Nanobody Design Against a DUF4145 Domain-Containing Protein

The target, a DUF4145 domain-containing protein from Pseudomonadaceae: MKLNKMNVARRQLAVAIDIFLSDGDPIAIITLAGAAEEIFGKIALRNNKENSLEFMLRAHKALGGTITEKELIKNANLVRNALKHANDEGDEEIELDEQQEAISMLSRALTNYFKVSIDDAFPLMEKVYEHMHRS

The starting nanobody, numbered sequentially like the target: QVQLVESGGGLVQPGGSLRLSCAASGFTISDFDTYWVRQAPGKGPEWLSHMDGGDGSTKYTDSVKGRFTISRDNAKNTLYLQMNSLKPDDTAVYYCVALDFFDNKLTYWGQGTQVTVSS

Modelled complex:
Amino acid sequence: MKLNKMNVARRQLAVAIDIFLSDGDPIAIITLAGAAEEIFGKIALRNNKENSLEFMLRAHKALGGTITEKELIKNANLVRNALKHANDEGDEEIELDEQQEAISMLSRALTNYFKVSIDDAFPLMEKVYEHMHRS
Amino acid sequence: QVQLVESGGGLVQPGGSLRLSCAASGFTISDFDTYWVRQAPGKGPEWLSHMDGGDGSTKYTDSVKGRFTISRDNAKNTLYLQMNSLKPDDTAVYYCVALDFFDNKLTYWGQGTQVTVSS
Repeated sequence: MKLNKMNVARRQLAVAIDIFLSDGDPIAIITLAGAAEEIFGKIALRNNKENSLEFMLRAHKALGGTITEKELIKNANLVRNALKHANDEGDEEIELDEQQEAISMLSRALTNYFKVSIDDAFPLMEKVYEHMHRS
Repeated sequence: QVQLVESGGGLVQPGGSLRLSCAASGFTISDFDTYWVRQAPGKGPEWLSHMDGGDGSTKYTDSVKGRFTISRDNAKNTLYLQMNSLKPDDTAVYYCVALDFFDNKLTYWGQGTQVTVSS
């Protein structure tokens, strides 16, 4: 069976959002949204559009930040990558704000998806935004 | 810190025109992807137009293409929506939206401005 990577990313993000809307496990959200963010980000770049990482780099420099591009990318992906790696004994434990990281990765994935299809991304953004700001 | 304030709404006859403004503070509007979105009573939000933060290119949803024009004045840090050939179906609250993931926010929304198209 051949799977289109665009459709894979759509399915990953849809499930991540469903979990978020049900106040489900932030670790699952980070993983699924992180995978979708990467795919949509590469598609955006292929279409000559700035993706979420490129924006972060531009904003960091505009505000007078001094860390290198490599360090910024590493920090932006730190939690997602740490959740995939279990081969180092020194990295048995990770420190994170699970909710904050889940929201950050959902936001990055949606930002990249907007660069791919506003019509598809906008209804998802609305759902996430409303849930984030519920009383 | 970040604030978006819409203005320019009002009551207008069918076929009329309005220009909406969205004054931004706390950030540079030309650095962000920005949108005009509307919400009619009892309906969900509908995106209308988009301006890309990277290259400034614009897109429109089919229902407003040819009638609405998004623009930006960087010196005033202000986004605009020129609305022509207004129809009763355009009656809604209109919002300016900036997409922002930098500070763990998904989007910033203004308070909205009411547009009413009625005879």

Every structure and binding outcome here is computed, and none comes from a measurement.

Step 1 is D31E+D52S. The binder's Asp31 (CDR1) forms a salt bridge and a backbone hydrogen bond with target Arg58, while its Asp52 (CDR2) pairs with target Lys115. Is the variant predicted to bind more or less avidly than the starting design?

Result: Far less avidly, with no reliable placement on the target. Serine gives up the charge facing Lys115, a possible cause, but the two replacements cannot be judged separately.

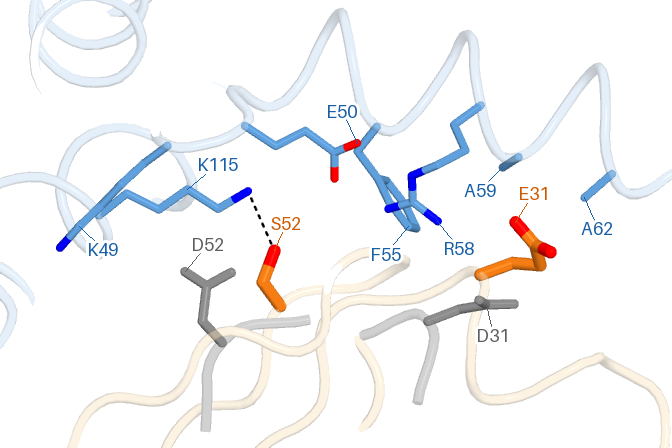
D31E+D52S near target Arg58 and Lys115, with old side chains gray, new ones orange and target residues blue. Only one of the repeated predictions is pictured each time, with dashes for its possible hydrogen bonds; the discussion ignores those that don't recur across predictions.

Step 2 is N104Y, in CDR3. Binder Asn104 hydrogen-bonds to the backbone of target Gln100 and touches Ser104. Could tyrosine boost predicted binding?

Result: No, it likely stays level, and the starting design remains the working design. Tyrosine rests against the same two residues, perhaps making up for the lost hydrogen bond.

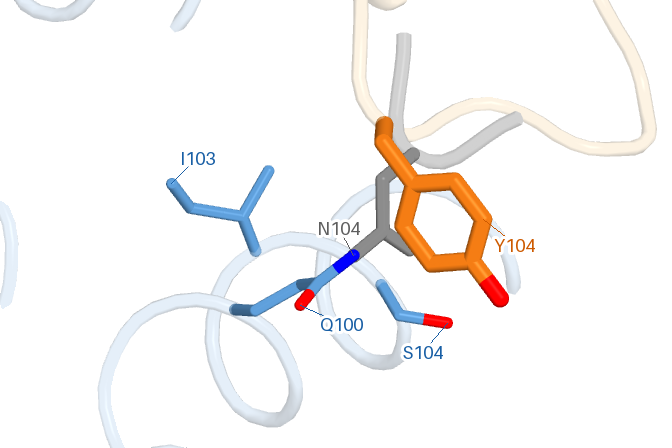
N104Y with target Gln100, Ile103 and Ser104.

Step 3 is F101D. The binder's Phe101, in CDR3, nestles among target Ser52, Phe55, Met56, Ser107, Arg108 and Thr111. How is predicted binding affected?

Result: Very negatively, and no dependable complex emerges. Burying a charge in place of a large nonpolar ring is probably costly.

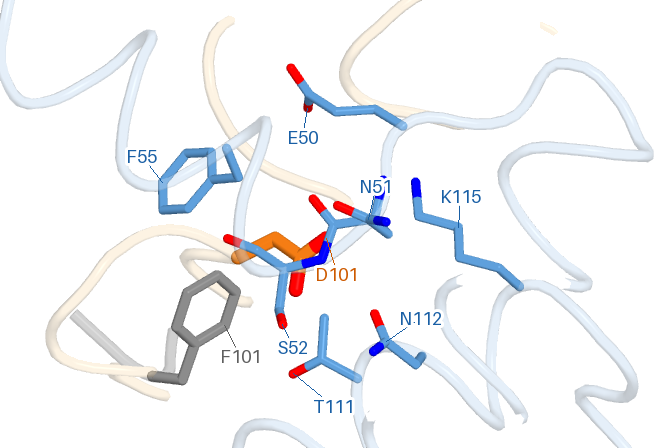
F101D overlaid on the earlier pose, near target Ser52, Phe55 and Thr111.

Step 4, F101N, replaces the same ring between target Phe55, Met56 and their neighbors. Does modelled binding improve on the working design?

Result: No, it declines sharply, and the binder's position is uncertain. Asparagine is neutral, so the pocket seems to need nonpolar bulk as well as an absence of charge.

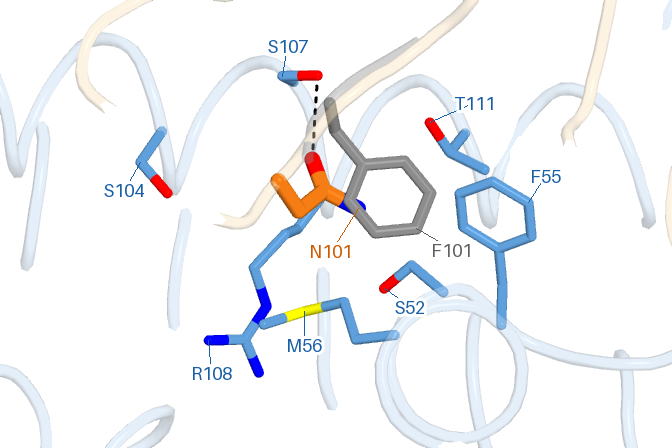
F101N with target Phe55, Met56, Arg108 and Thr111.

Step 5 is G54D+T107F. Binder Gly54 (CDR2) grazes target Glu50, and binder Thr107 (CDR3) lies against target Met125 and Tyr129. Should we expect more or less avid binding?

Result: Much less avid, with no trustworthy binding mode. Aspartate may repel Glu50, or phenylalanine may crowd the helix beside it.

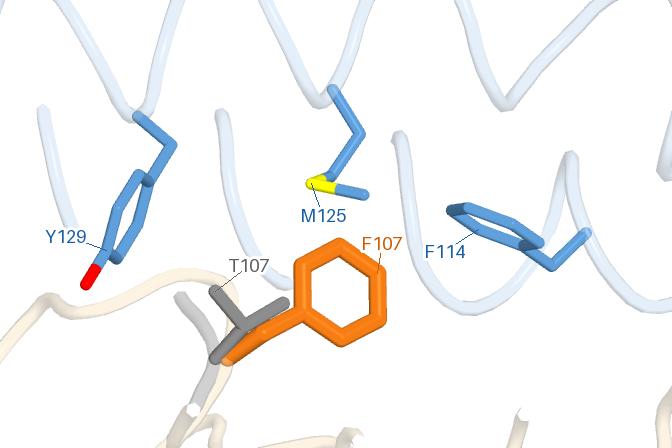
T107F overlaid on the earlier pose, near target Met125 and Tyr129.

Step 6 is D33Q. In CDR1, binder Asp33 makes a salt bridge to target Lys115. Could glutamine strengthen the modelled interaction?

Result: No, it likely weakens it greatly, leaving the complex ill-defined. Glutamine is longer and uncharged, and so cannot reproduce the ion pair.

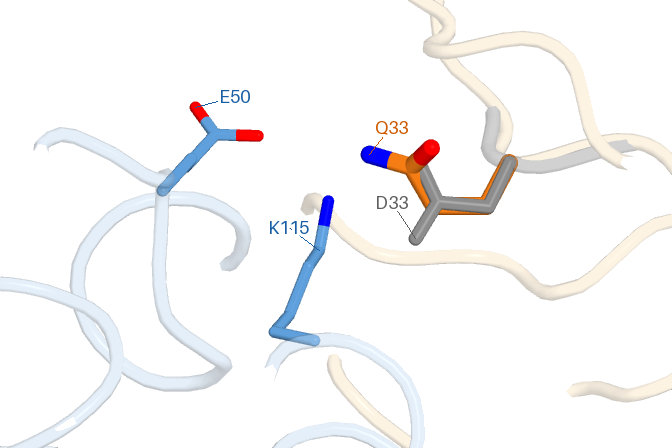
D33Q overlaid on the earlier pose, near target Glu50 and Lys115.

Step 7 is G54N, at the binder glycine that only brushes target Glu50. What happens to predicted binding?

Result: It improves, and this variant becomes the working design. Asparagine makes fuller contact with Glu50, plausibly helping because it adds polar surface without setting one acid against another.

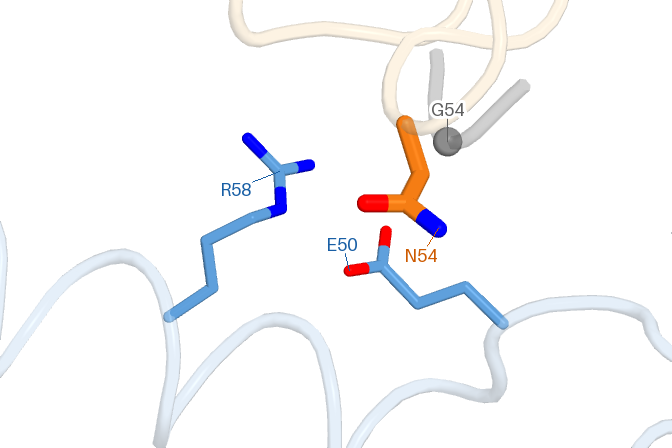
G54N with target Glu50 and Arg58.

Step 8 is L99E+L106K, both in CDR3. Binder Leu99 touches target Phe114, while binder Leu106 sits among target Ser107, Leu110, Met125, Val128, Tyr129 and Met132. Is computed binding better than the working design's?

Result: No, it is far worse, and the binder finds no convincing position. Both replacements put charges into largely nonpolar surroundings, so either could be responsible.

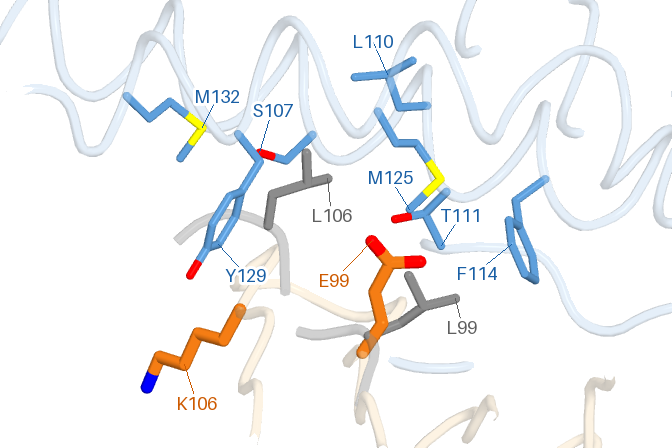
L99E+L106K overlaid on the earlier pose, near target Leu110, Phe114 and Met125.

Step 9 is D33N+Y35H, in CDR1. Binder Asp33 pairs with target Lys115, and binder Tyr35 leans on target Phe114. Is the variant predicted to bind more or less avidly?

Result: Far less avidly, with its placement unresolved. Losing the charge may matter, as may the smaller, more polar ring beside Phe114.

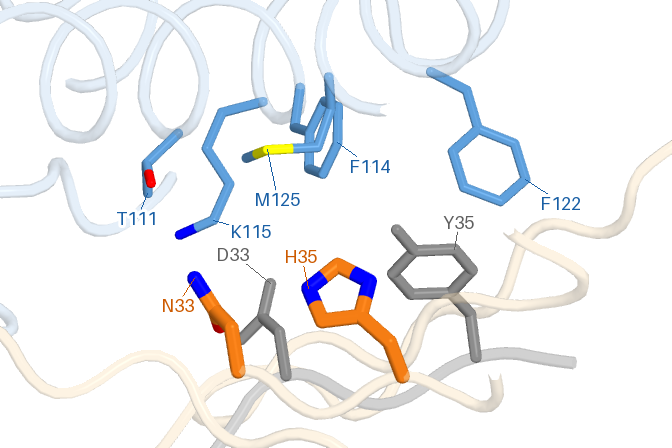
D33N+Y35H with target Phe114 and Lys115.

Step 10 is G53Y. This binder glycine in CDR2 has only marginal contact with target Arg58. Could tyrosine raise predicted avidity?

Result: No, it likely lowers it greatly. Tyrosine touches Arg58 and hydrogen-bonds to target Glu50, and binder Asp52 gains a salt bridge to target Lys49. However, binder Asn54, Phe102 and Asn104 lose contact with target Glu50, Phe55 and Ile103, respectively. The ring may shift the binder's seating, though the contacts do not fully explain so large a drop.

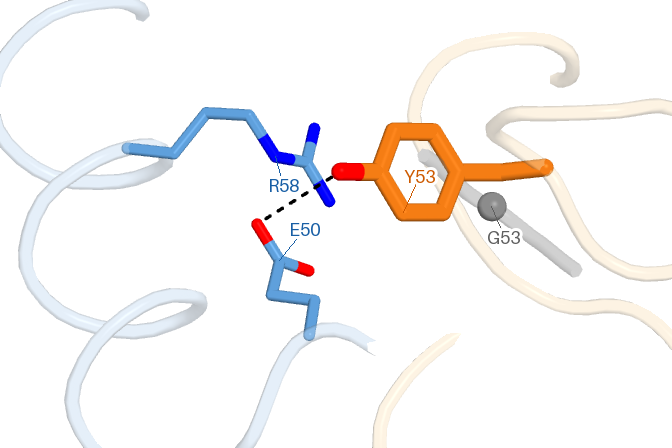
G53Y with target Glu50 and Arg58.

Step 11 is D31Y. Binder Asp31 holds target Arg58 through both a salt bridge and a backbone hydrogen bond. How does modelled binding respond?

Result: It hardly changes, and the working design stays. Tyrosine keeps the backbone bond and reaches target Ala62, while binder Asn54 gains a hydrogen bond to Arg58. These gains may offset the salt bridge, which appears dispensable.

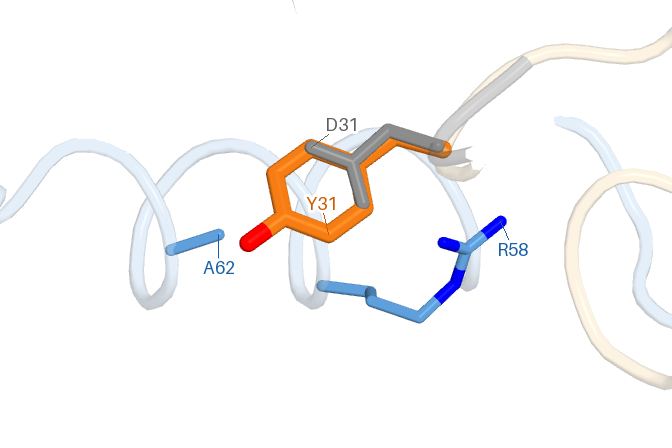
D31Y with target Arg58 and Ala62.

Step 12 is H50V. The binder's His50, in CDR2, rests on target Phe114 and Ile118. Does predicted binding improve?

Result: No, it falls steeply, and no credible complex forms in the model. Valine is nonpolar like this patch, but may be too short to fill the ring's space.

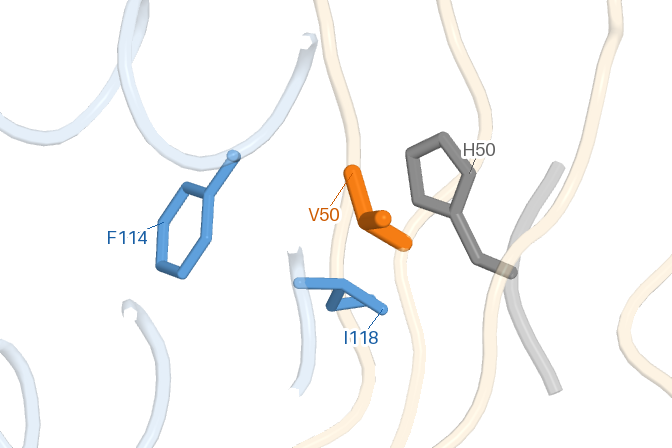
H50V with target Phe114 and Ile118.

Step 13 is D33N alone, at the binder aspartate paired with target Lys115. Is binding expected to be more or less avid?

Result: Much less avid, again without a reliable placement. Asparagine nearly matches aspartate in shape, so this step and D33Q together point to the negative charge as the requirement.

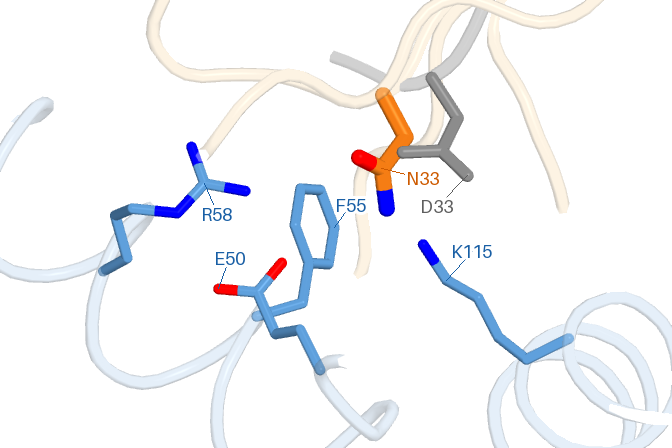
D33N with target Glu50, Phe55, Arg58 and Lys115.

Step 14 is D31I, replacing the binder aspartate that bridges to target Arg58. Could isoleucine boost predicted binding?

Result: Yes, it likely does, and D31I joins G54N in the working design. Isoleucine keeps the backbone hydrogen bond and meets target Phe55, Ala59, Ala62 and Leu63, while binder Asn54 now touches and hydrogen-bonds to Arg58. The branched side chain seems to fit this nonpolar patch better than tyrosine, which reached only Ala62.

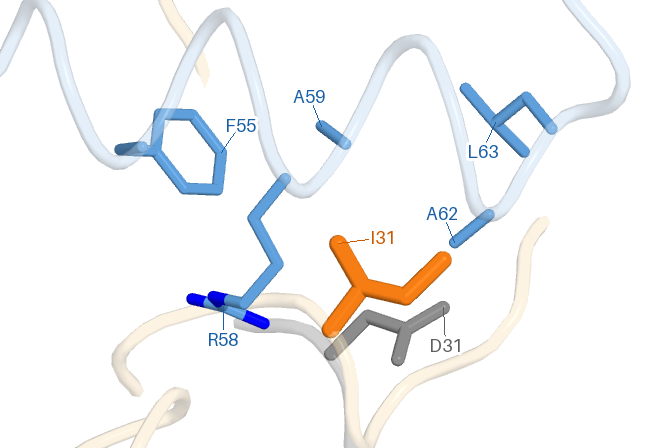
D31I with target Phe55, Arg58, Ala59, Ala62 and Leu63.

Step 15 is G53D+L99R. Binder Gly53 now hydrogen-bonds through its backbone to target Arg58, and binder Leu99 contacts target Thr111 and Phe114. How is computed binding affected?

Result: Very negatively, with no settled arrangement of the two proteins. Position 53 may lack room for a side chain, and arginine may suit Phe114 poorly, but their effects are not separated.

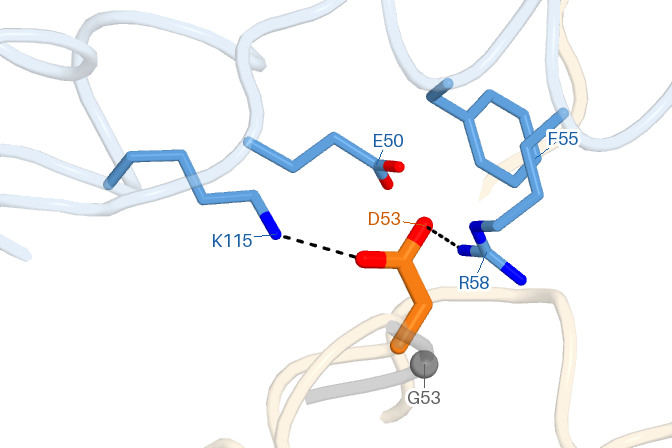
G53D with target Glu50, Phe55, Arg58 and Lys115.

Step 16 is L99E alone, at the binder leucine lying against target Thr111 and Phe114. Is predicted binding improved over the working design?

Result: No, it declines greatly, and the complex is uncertain. This replacement is damaging even without L106K, probably because it buries a charge against an aromatic ring.

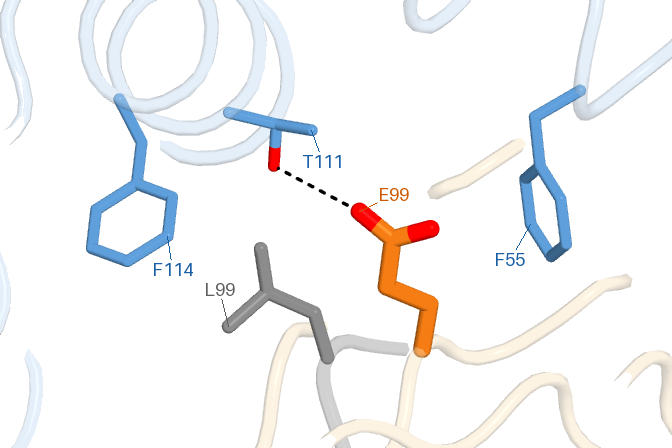
L99E with target Phe55, Thr111 and Phe114.

Step 17 is L106R+T107I. Binder Leu106 fills the hollow lined by target Ser107, Leu110, Met125, Val128, Tyr129 and Met132, and binder Thr107 touches Met125 and Tyr129. Does the modelled variant bind more or less avidly?

Result: Less avidly. Arginine retains only Met132, whereas isoleucine keeps both of threonine's partners. Binder Phe101 loses target Ser52, Met56 and Arg108, although binder Phe102 gains target His60 and Leu63, and binder Trp109 gains Met125. Vacating the hollow may unseat CDR3, but neither replacement is tested alone.

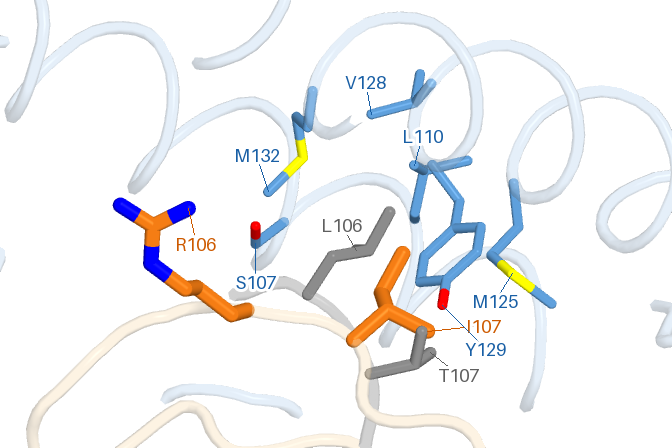
L106R+T107I with target Leu110, Met125, Tyr129 and Met132.

Step 18 is F101L+T107S. Binder Phe101 occupies the pocket around target Phe55, Met56 and Thr111, and binder Thr107 adjoins target Met125 and Tyr129. Could the pair boost predicted avidity?

Result: Yes, it likely does, and both are kept. Leucine preserves all of phenylalanine's partners, consistent with a pocket that favors nonpolar groups. Serine only skims Met125 and Tyr129, and binder Leu106 loses target Leu110. The contacts do not explain the gain, and neither replacement can claim it alone.

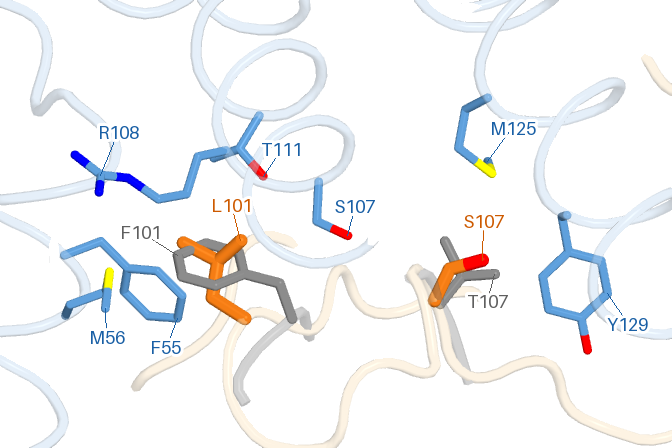
F101L+T107S with target Phe55, Met56, Thr111, Met125 and Tyr129.

The best design overall carries D31I+G54N+F101L+T107S and is predicted to bind far better than the start, with a confidently modelled interface: QVQLVESGGGLVQPGGSLRLSCAASGFTISIFDTYWVRQAPGKGPEWLSHMDGNDGSTKYTDSVKGRFTISRDNAKNTLYLQMNSLKPDDTAVYYCVALDLFDNKLSYWGQGTQVTVSS

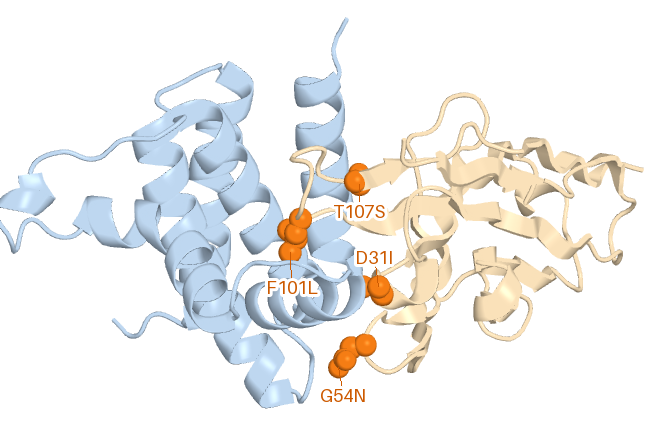
The final complex, with the target pale blue, the binder pale orange and the changed side chains as orange spheres.

Against this largely helical surface, the predictions favor nonpolar binder side chains at the main contacts: leucine or phenylalanine at 101 beside target Phe55 and Met56, Leu99 against Phe114, Leu106 among Met125, Val128 and Tyr129, and Ile31 against Ala59, Ala62 and Leu63. The binder's framework residues Val37, Pro45 and Trp47 also cover target Phe122, though they were never varied.

Among polar contacts, the predictions favor a negative charge at binder position 33 for target Lys115, and neutral asparagine at 54 beside target Glu50 and Arg58. Binder Asp52, Tyr35 and Ser107 were tested only in paired replacements, so their individual roles are less certain, while position 104 accepts asparagine or tyrosine. The predictions argue against neutralizing binder Asp33, shrinking His50 to valine, adding bulk at Gly53, or placing charge at 99, 101 and probably 106.